Researcher: The target is the CRISPR-associated endoribonuclease Cas6 from Clostridioides difficile: MHKEHEIKENGVIFKTMSPIIVKNKEGKYLDVEDSNYIECLNYIANLTLESIRGSGLRKPLEFIPLNFKKRVLKEKIRGFKEREFYYINAYAGTFFLKGDMEDLNALYKMGIGYRRTENAGMVDILK

The starting antibody Fv, numbered sequentially along each chain, is: VH: QVQLQQPGAELVKPGASVKLSCKASGYTFLFHLMHWVKQRPGHGLEWIGEIYTYKGTANYNEKIQKKATLTADKSSSTAFMQLSSLTSEDSAVYYCARPVGLGYMGVWGAGTTVTVSS VL: DILLTQSPAILSVSPGERVSFSCRASQSVRLLLHWYQQRTNGSPRLLIKYTTQSVSGIPSRFSGSGSGTDFTLSINSVESEDIANYYCQQSFGDRVTFGSGTKLEIK

In silico complex, binder last:
Amino acid sequence: MHKEHEIKENGVIFKTMSPIIVKNKEGKYLDVEDSNYIECLNYIANLTLESIRGSGLRKPLEFIPLNFKKRVLKEKIRGFKEREFYYINAYAGTFFLKGDMEDLNALYKMGIGYRRTENAGMVDILK
Amino acid sequence: QVQLQQPGAELVKPGASVKLSCKASGYTFLFHLMHWVKQRPGHGLEWIGEIYTYKGTANYNEKIQKKATLTADKSSSTAFMQLSSLTSEDSAVYYCARPVGLGYMGVWGAGTTVTVSS
Amino acid sequence: DILLTQSPAILSVSPGERVSFSCRASQSVRLLLHWYQQRTNGSPRLLIKYTTQSVSGIPSRFSGSGSGTDFTLSINSVESEDIANYYCQQSFGDRVTFGSGTKLEIK
């Protein structure tokens, strides 16, 4: 349904339809307050766009959390025993994203952040 | 610990060109912009332009005569601004500045003072 | 381009007073408005980002408010080291612009 809007400006307010996951190269699931959150968000967005359309971000994304709250996801450790879980810092809510209009439209269709193939990071345009 | 190193001064003759450097250190250099800002003595800050160092694409202040050409060298983490056809109106301090993963200018160089004098 | 108008051009206050700097945008910049301090012979220094957000290493007496087109930087108790020029800057438009600046003097 509903992808009837196209983003026609270099900025948009998004609402998450599923939590956004951002991870650094060392495997840490980042909090929005981590000093490298926006850098890591840009890294995965660039890889996403390279994978889908053959070229990465046209310009860096600027990210401003609005009502953007932590949603800790609990995941079962695959393998040996059912005694342990690990926790994934994820975020849901509203945020402003500035970038190239074509990049924003592509991210709107494909999702933002890590684990998009598991339906994380889906967003809708908030008016 | 992001730092931007700029040479302190350049003395040039009218009509000449100068290439100003801005060497970044302490910093992961992909996915960022480098901004250049001019300040004439006794005047405010004037944005000259920005360069996306990953792609080498630049965006310029269209309200002023295009005097500047922005380039970047990824291997040395250095941004450059070439100023051409210099006049006394180009005598100013030229700053490089950049965000640190954010949309504001969080790190500034010390500035290069360009003096155009015959 | 988005014009940023700062007023007044000069503020003259006594130590310990509260002071406010005004920045008005010719069109909405939403929250993408930032404030800088520049002391004589120094580089600009970021004070407030995204209208209200604090910056590590900046004294808590500095605060920001506003949205859209009307923005304020405040110092709740001015100190002598606050003598400087203050600039607003927007990052919403396709091109960055700075305000004309406000000079703070201490009497």
């Amino acid at each position: 349904m509903h992808k009837e809007h196209e983003i026609k400006e270099n900025g948009v307010i998004f609402k998450t339809m599923s939590p956004i996951i951002v991870k650094n190269k060392e495997g840490k699931y980042l909090d929005v307050e981590d000093s490298n959150y926006i850098e890591c968000l840009n890294y995965i967005a660039n890889l996403t766009l390279e994978s889908i359309r053959g070229s990465g971000l046209r310009k860096p994304l600027e990210f401003i959390p609005l009502n953007f709250k932590k949603r800790v996801l609990k995941e079962k450790i695959r393998g040996f025993k059912e005694r342990e879980f690990y926790y994934i810092n994820a975020y849901a809510g509203t945020f402003f994203l500035k970038g190239d209009m074509e990049d924003l439209n592509a991210l709107y269709k494909m999702g933002i952040g890590y684990r998009r193939t598991e339906n994380a990071g889906m967003v809708d345009i908030l008016k | 610990q992001v730092q931007l190193q700029q040479p302190g001064a350049e003395l040039v003759k009218p009509g000449a060109s100068v290439k100003l450097s801005c060497k970044a250190s302490g910093y992961t250099f992909l996915f960022h912009l480098m901004h250049w800002v001019k300040q004439r003595p006794g005047h405010g800050l004037e944005w000259i332009g920005e360069i996306y160092t990953y792609k080498g694409t630049a965006n310029y202040n269209e309200k002023i005569q295009k005097k500047a050409t922005l380039t970047a060298d990824k291997s040395s983490s250095t941004a450059f601004m070439q100023l051409s056809s210099l006049t006394s109106e180009d005598s100013a301090v030229y700053y490089c500045a950049r965000p640190v993963g954010l949309g504001y200018m969080g790190v500034w160089g010390a500035g290069t003072t360009v003096t155009v004098s015959s | 381009d988005i014009l940023l108008t700062q007023s007044p051009a000069i503020l003259s206050v006594s130590p310990g007073e509260r002071v406010s700097f005004s920045c008005r945008a010719s069109q909405s910049v939403r929250l993408l408005l930032h404030w800088y301090q520049q002391r004589t012979n120094g580089s600009p220094r970021l004070l407030i980002k995204y209208t209200t957000q604090s910056v590590s290493g900046i004294p808590s007496r500095f605060s920001g408010s506003g949205s859209g087109t009307d923005f304020t930087l405040s110092i709740n108790s001015v100190e002598s080291e606050d003598i400087a020029n203050y600039y607003c800057q927007q990052s919403f438009g396709d091109r960055v612009t700075f305000g004309s600046g406000t000079k703070l003097e201490i009497k």

Modeller: Every structure and change in binding here is a computer prediction, with nothing measured at the bench.

Researcher: What does H:Phe31Lys do, in the first loop of the heavy chain?

Modeller: The model makes this candidate far less likely to bind. H:Phe31 rests against Tyr43 and Asn46 on a target helix, and with lysine the antibody cannot be placed reliably. A flexible, charged chain is probably a poor substitute for a flat ring there.

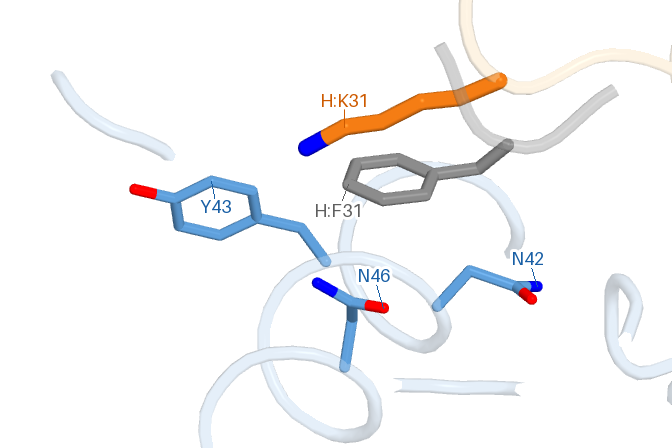
H:Phe31Lys beside the target's Asn42, Tyr43 and Asn46, with the old side chain gray, the new one orange and target residues blue. Dashes in these pictures mark polar contacts in a single prediction; the description keeps to bonds found in a majority of the models.

Researcher: And H:Thr28His with H:Lys55Phe?

Modeller: Predicted binding becomes much less likely. H:Thr28 only grazes the target's Glu39, and H:Lys55 skims its loop from Ser55 to Leu57. With rings at both positions, no dependable complex emerges. Those faint contacts don't explain so large a loss, and either mutation could be responsible.

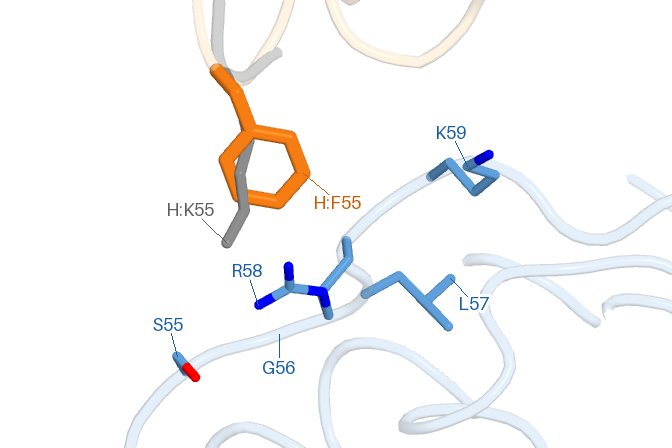
H:Lys55Phe near target residues Ser55 to Lys59, with the candidate laid onto the template's pose.

Researcher: What about L:Leu32Ser, in the first light-chain loop?

Modeller: That is less likely to bind, by the model. Leucine lies against Ile64 and Phe96, a hydrophobic patch on the target's strands, which serine hardly reaches. The small polar side chain presumably leaves that patch poorly covered.

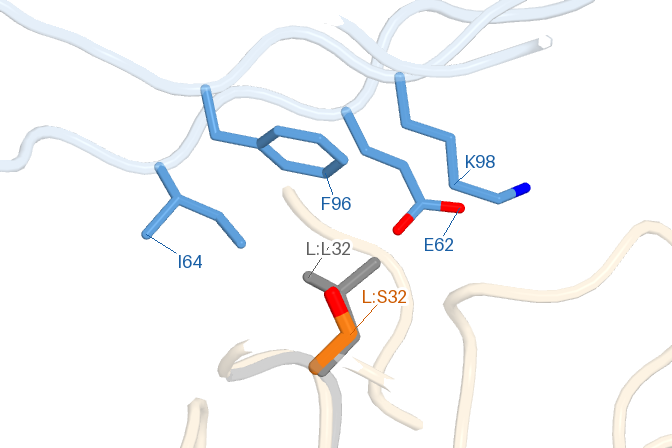
L:Leu32Ser with the target's Glu62, Ile64, Phe96 and Lys98.

Researcher: Suppose H:Lys55Ser, L:Leu32Met and L:Tyr50Lys come together.

Modeller: The predicted chance of binding drops sharply, and the placement is too uncertain to read new contacts. In the template, L:Tyr50 hydrogen-bonds to the target's Glu62 and leans on Ile64, next to L:Leu32. Lysine could complement the acid but lacks the ring's broad face. The effect can't be separated from the methionine or the serine at the rim, though.

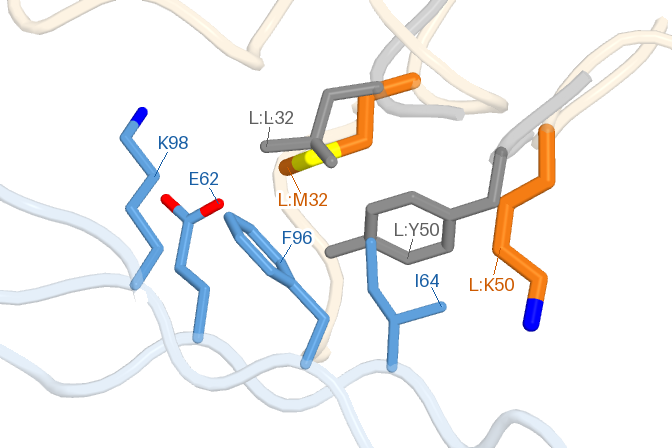
L:Leu32Met and L:Tyr50Lys facing the target's Glu62, Ile64, Phe96 and Lys98.

Researcher: How does H:Gly103Arg fare, in the third heavy-chain loop?

Modeller: It is far less likely to bind, according to the model. Glycine just brushes the target's Glu62, and although arginine could in principle pair with that acid, the model finds no convincing arrangement. There may be no room, or the loop may need glycine's flexibility.

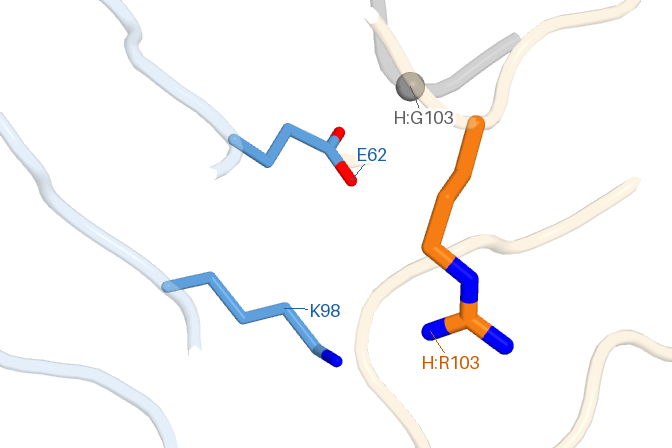
H:Gly103Arg near the target's Glu62 and Lys98.

Researcher: What happens with H:Phe29Leu and H:Leu102Asn?

Modeller: This candidate is more likely to bind, by the model, and becomes the template. H:Phe29 has no consistent target contact, whereas leucine settles against Glu39. At H:102, leucine's packing against the target's Ile38 gives way to light asparagine contacts with Ile38, Glu62 and Phe63. A polar amide may suit that mixed surface, but neither mutation can be credited alone.

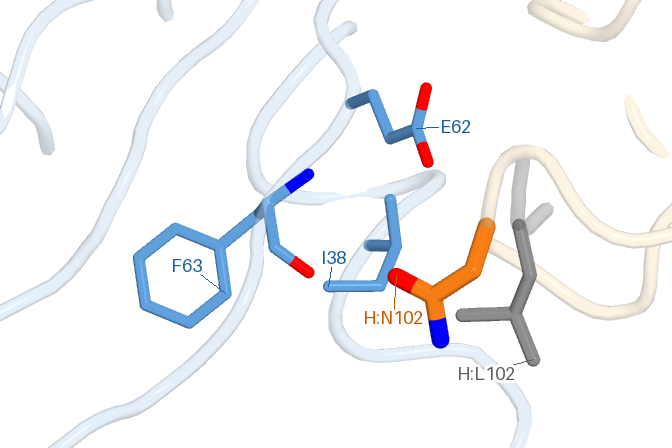
H:Leu102Asn among the target's Ile38, Glu62 and Phe63.

Researcher: Take H:Phe31Thr, L:Tyr50Phe and L:Ser91Asn.

Modeller: Together they leave the antibody less likely to bind in the prediction. H:Phe31 covers the target's Asn42, Tyr43 and Asn46, while threonine keeps only Asn42. Without its hydroxyl, L:Phe50 still meets Ile64 but loses the hydrogen bond to Glu62. L:Asn91 preserves serine's bonds, and H:Asn102 gains one to the backbone of Phe63. The losses at H:31 and L:50 are the likelier causes.

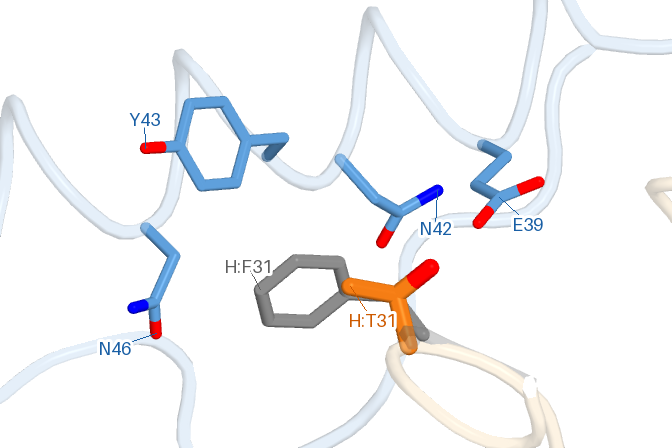
H:Phe31Thr beside the target's Glu39, Asn42, Tyr43 and Asn46.

Researcher: And the combination of H:His32Val, H:Tyr54Phe and H:Ala58Thr?

Modeller: The model rates binding as more likely, so all three join the template. Valine, like histidine, merely brushes the target's Pro60. H:Phe54 keeps a faint contact with Asn46 and drops the one with Glu50, and H:58 stays off the target. Elsewhere, H:Asn102 gains a hydrogen bond to Phe63's backbone. The mutated residues' own contacts explain little, so the benefit may come through loop shape.

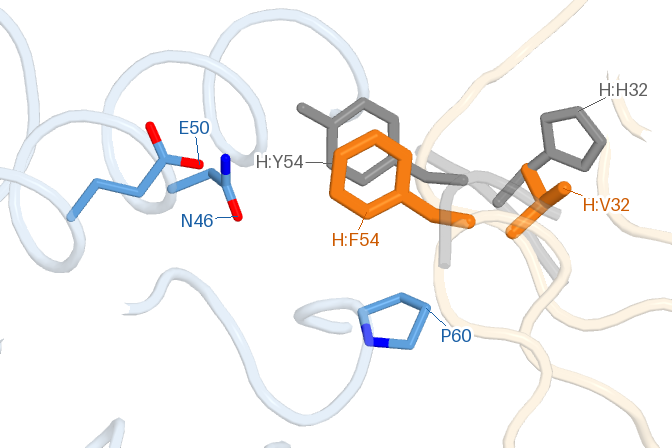
H:Tyr54Phe and H:His32Val with the target's Asn46, Glu50 and Pro60.

Researcher: What does H:Tyr52Trp do in the second heavy-chain loop?

Modeller: The candidate is about as likely to bind, by the model, and the template stays. Tyrosine lies along the target's Arg58, Lys59 and Pro60, and tryptophan extends that to Leu57. H:Phe31 also reaches Leu57, but H:Asn102 loses its bond to Phe63. This target loop seems to accept either ring.

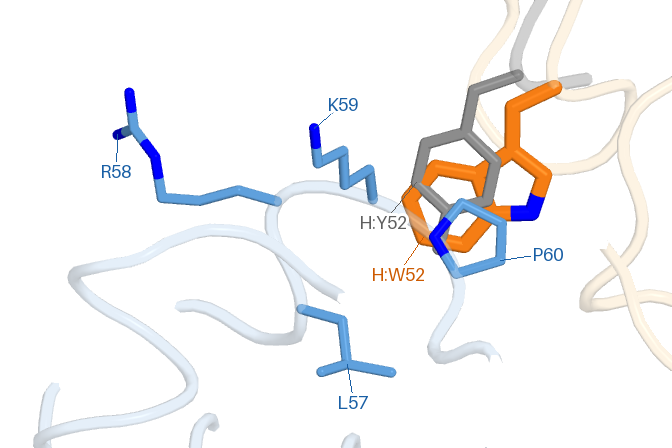
H:Tyr52Trp along the target loop from Leu57 to Pro60.

Researcher: What about L:Ser91Asn on its own?

Modeller: Binding is predicted to be more likely, and this mutation is carried forward. Asparagine in the third light-chain loop keeps serine's hydrogen bond to the target's Glu62 and its backbone bond to Lys98. The new contacts are nearby: L:Leu31 now meets Ile64 and Phe96, and L:Phe92 meets Glu9. The longer side chain may seat the light chain better, which suggests its partners caused the earlier combination's decline.

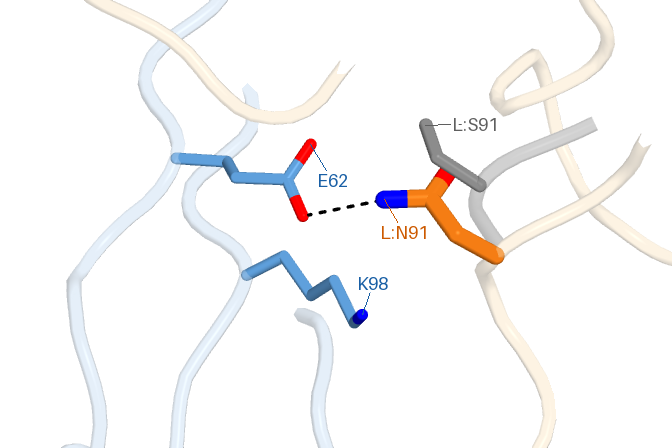
L:Ser91Asn with the target's Glu62 and Lys98.

Researcher: How about H:Tyr52Leu with L:Tyr50His?

Modeller: By the model, that pair makes binding less likely. Leucine keeps the target's Pro60 but lets go of Arg58 and Lys59, while histidine retains the bond to Glu62 and the contact with Ile64. L:Phe92 picks up Asn10, but H:Leu30 and H:Phe31 lose Glu39, and L:Leu31 loses Phe96. The missing ring at H:52 is a plausible cause, though not an isolated one.

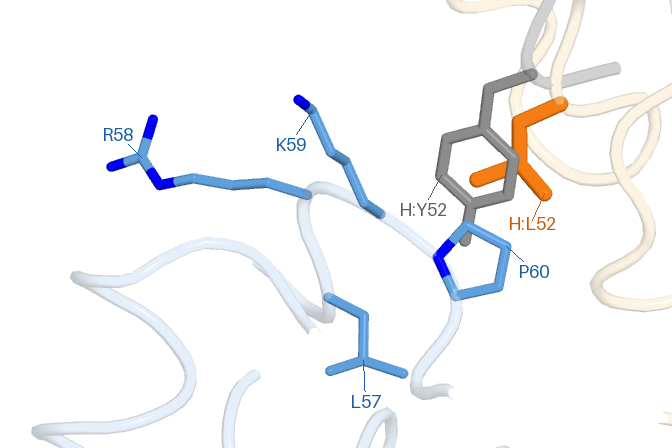
H:Tyr52Leu beside the target's Leu57, Arg58, Lys59 and Pro60.

Researcher: Consider H:Leu29Tyr, H:Asn102Ala and L:Leu32Asn.

Modeller: This candidate comes out far less likely to bind in the model. Tyrosine still meets the target's Glu39, although H:Leu30 and H:Phe31 lose it. Alanine keeps Glu62 but gives up Ile38 and the bond to Phe63's backbone. L:Asn32 trades packing against Phe96 and Lys98 for a hydrogen bond to Glu62, and L:Leu31 slips off Ile64. The blame can't be divided, but as with serine, a polar L:32 appears ill suited to the hydrophobic patch.

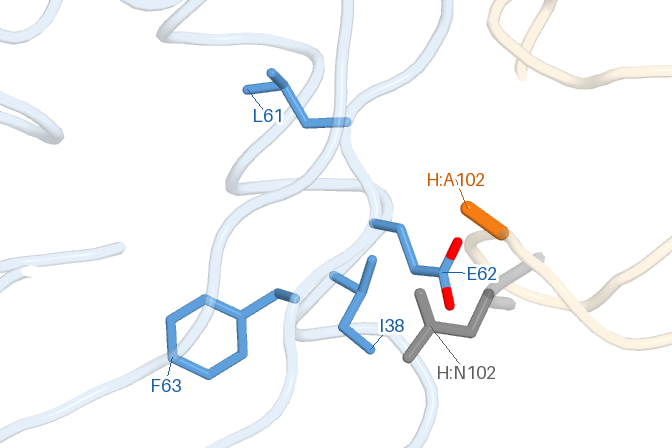
H:Asn102Ala with the target's Ile38, Leu61, Glu62 and Phe63.

Researcher: What happens with L:Leu31Gly?

Modeller: The predicted likelihood of binding hardly moves, so the template keeps leucine. Its contacts with the target's Ile64 and Phe96 vanish with glycine, yet they seem dispensable, perhaps because neighbouring residues cover the same patch.

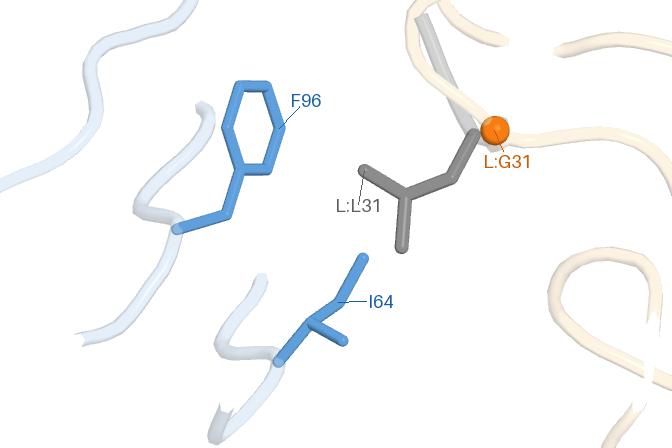
L:Leu31Gly near the target's Ile64 and Phe96.

Researcher: And H:Leu30Val?

Modeller: The model finds it about equally likely to bind, and the template is unchanged. Both residues hydrogen-bond to the target's Glu39 through their backbone, which is probably why shortening the side chain matters so little.

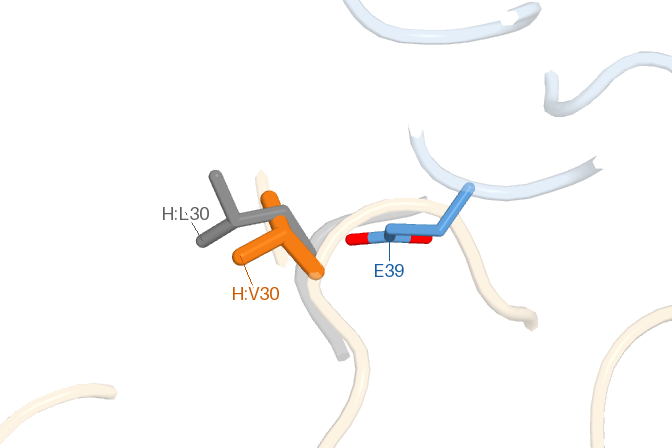
H:Leu30Val next to the target's Glu39.

Researcher: What comes of H:Phe31Asp with L:Phe92Glu?

Modeller: Binding becomes far less likely, by the model. H:Phe31 spans the target's Glu39, Asn42, Tyr43, Asn46 and Leu57, whereas aspartate only grazes Pro60. L:Glu92 abandons Glu9 and Phe96 for faint contacts with Asn10 and Lys98. H:Leu29 and H:Leu30 lose Glu39, and L:Arg30 loses its salt bridge to Glu9. Each mutation removes a ring and puts an acid near a target glutamate, so lost packing and repulsion may both contribute.

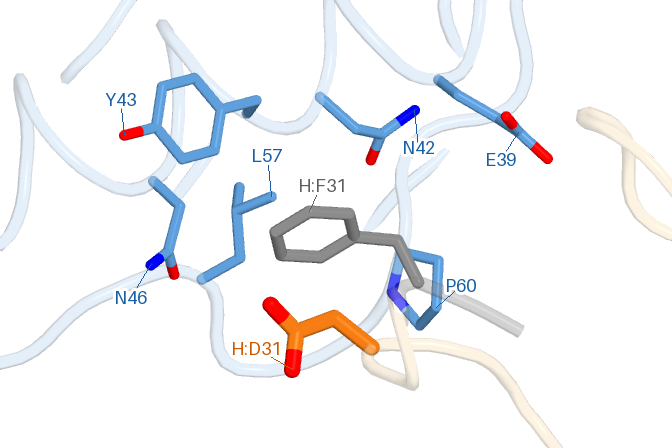
H:Phe31Asp with the target's Glu39, Asn42, Tyr43, Asn46, Leu57 and Pro60.

Researcher: And H:Phe31Ser with H:Phe54Thr?

Modeller: The prediction is a candidate less likely to bind. Serine leaves the target helix and just skims Pro60, threonine loses the faint contact with Asn46, and H:Leu30's backbone bond to Glu39 disappears. Serine is uncharged, so the loss fits a need for the ring at H:31, though H:54 may share the blame.

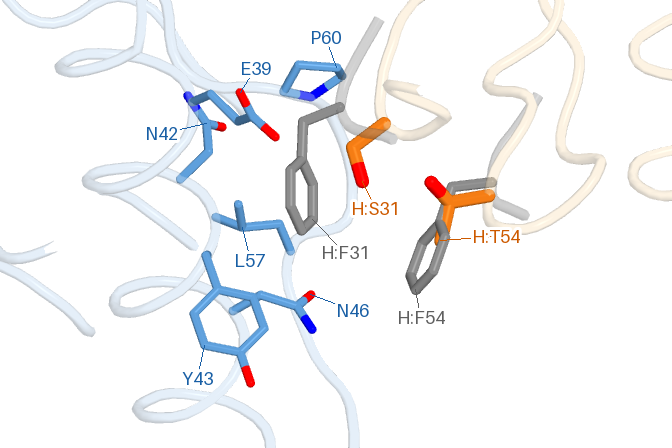
H:Phe31Ser and H:Phe54Thr with the target's Glu39, Asn42, Tyr43, Asn46, Leu57 and Pro60.

Researcher: Which design is best overall?

Modeller: The template carrying H:Phe29Leu, H:His32Val, H:Tyr54Phe, H:Ala58Thr, H:Leu102Asn and L:Ser91Asn. By the model it is far more likely to bind than the starting antibody, and its interface is predicted with confidence. Its sequence is: VH: QVQLQQPGAELVKPGASVKLSCKASGYTLLFVLMHWVKQRPGHGLEWIGEIYTFKGTTNYNEKIQKKATLTADKSSSTAFMQLSSLTSEDSAVYYCARPVGNGYMGVWGAGTTVTVSS VL: DILLTQSPAILSVSPGERVSFSCRASQSVRLLLHWYQQRTNGSPRLLIKYTTQSVSGIPSRFSGSGSGTDFTLSINSVESEDIANYYCQQNFGDRVTFGSGTKLEIK

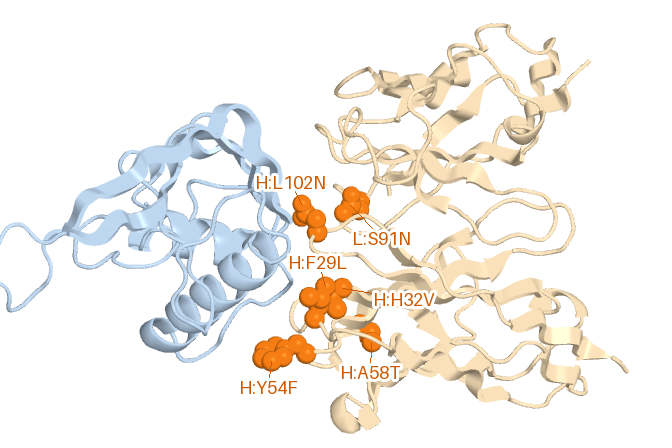
The whole final complex, with the target pale blue, the antibody pale orange and side chains that differ from the start as orange spheres.

Researcher: So what does this target want from a binder?

Modeller: The predictions favor aromatic and hydrophobic cover for three surfaces: phenylalanine at H:31 against the helix around Tyr43, tyrosine or tryptophan at H:52 along Arg58 to Pro60, and leucine at L:32, with L:Phe92, over the patch around Phe96.

They also favor neutral hydrogen-bonding groups around the target's Glu62: asparagine at L:91 and, on evidence from combined mutations, tyrosine at L:50 and asparagine at H:102, which reaches Phe63's backbone. L:Arg30 pairs with Glu9, though it is never varied. H:30 tolerates valine, and L:31 even glycine.

They argue against charged or small polar residues at H:31, polar ones at L:32, arginine in place of H:Gly103 and, less certainly, an acid at L:92.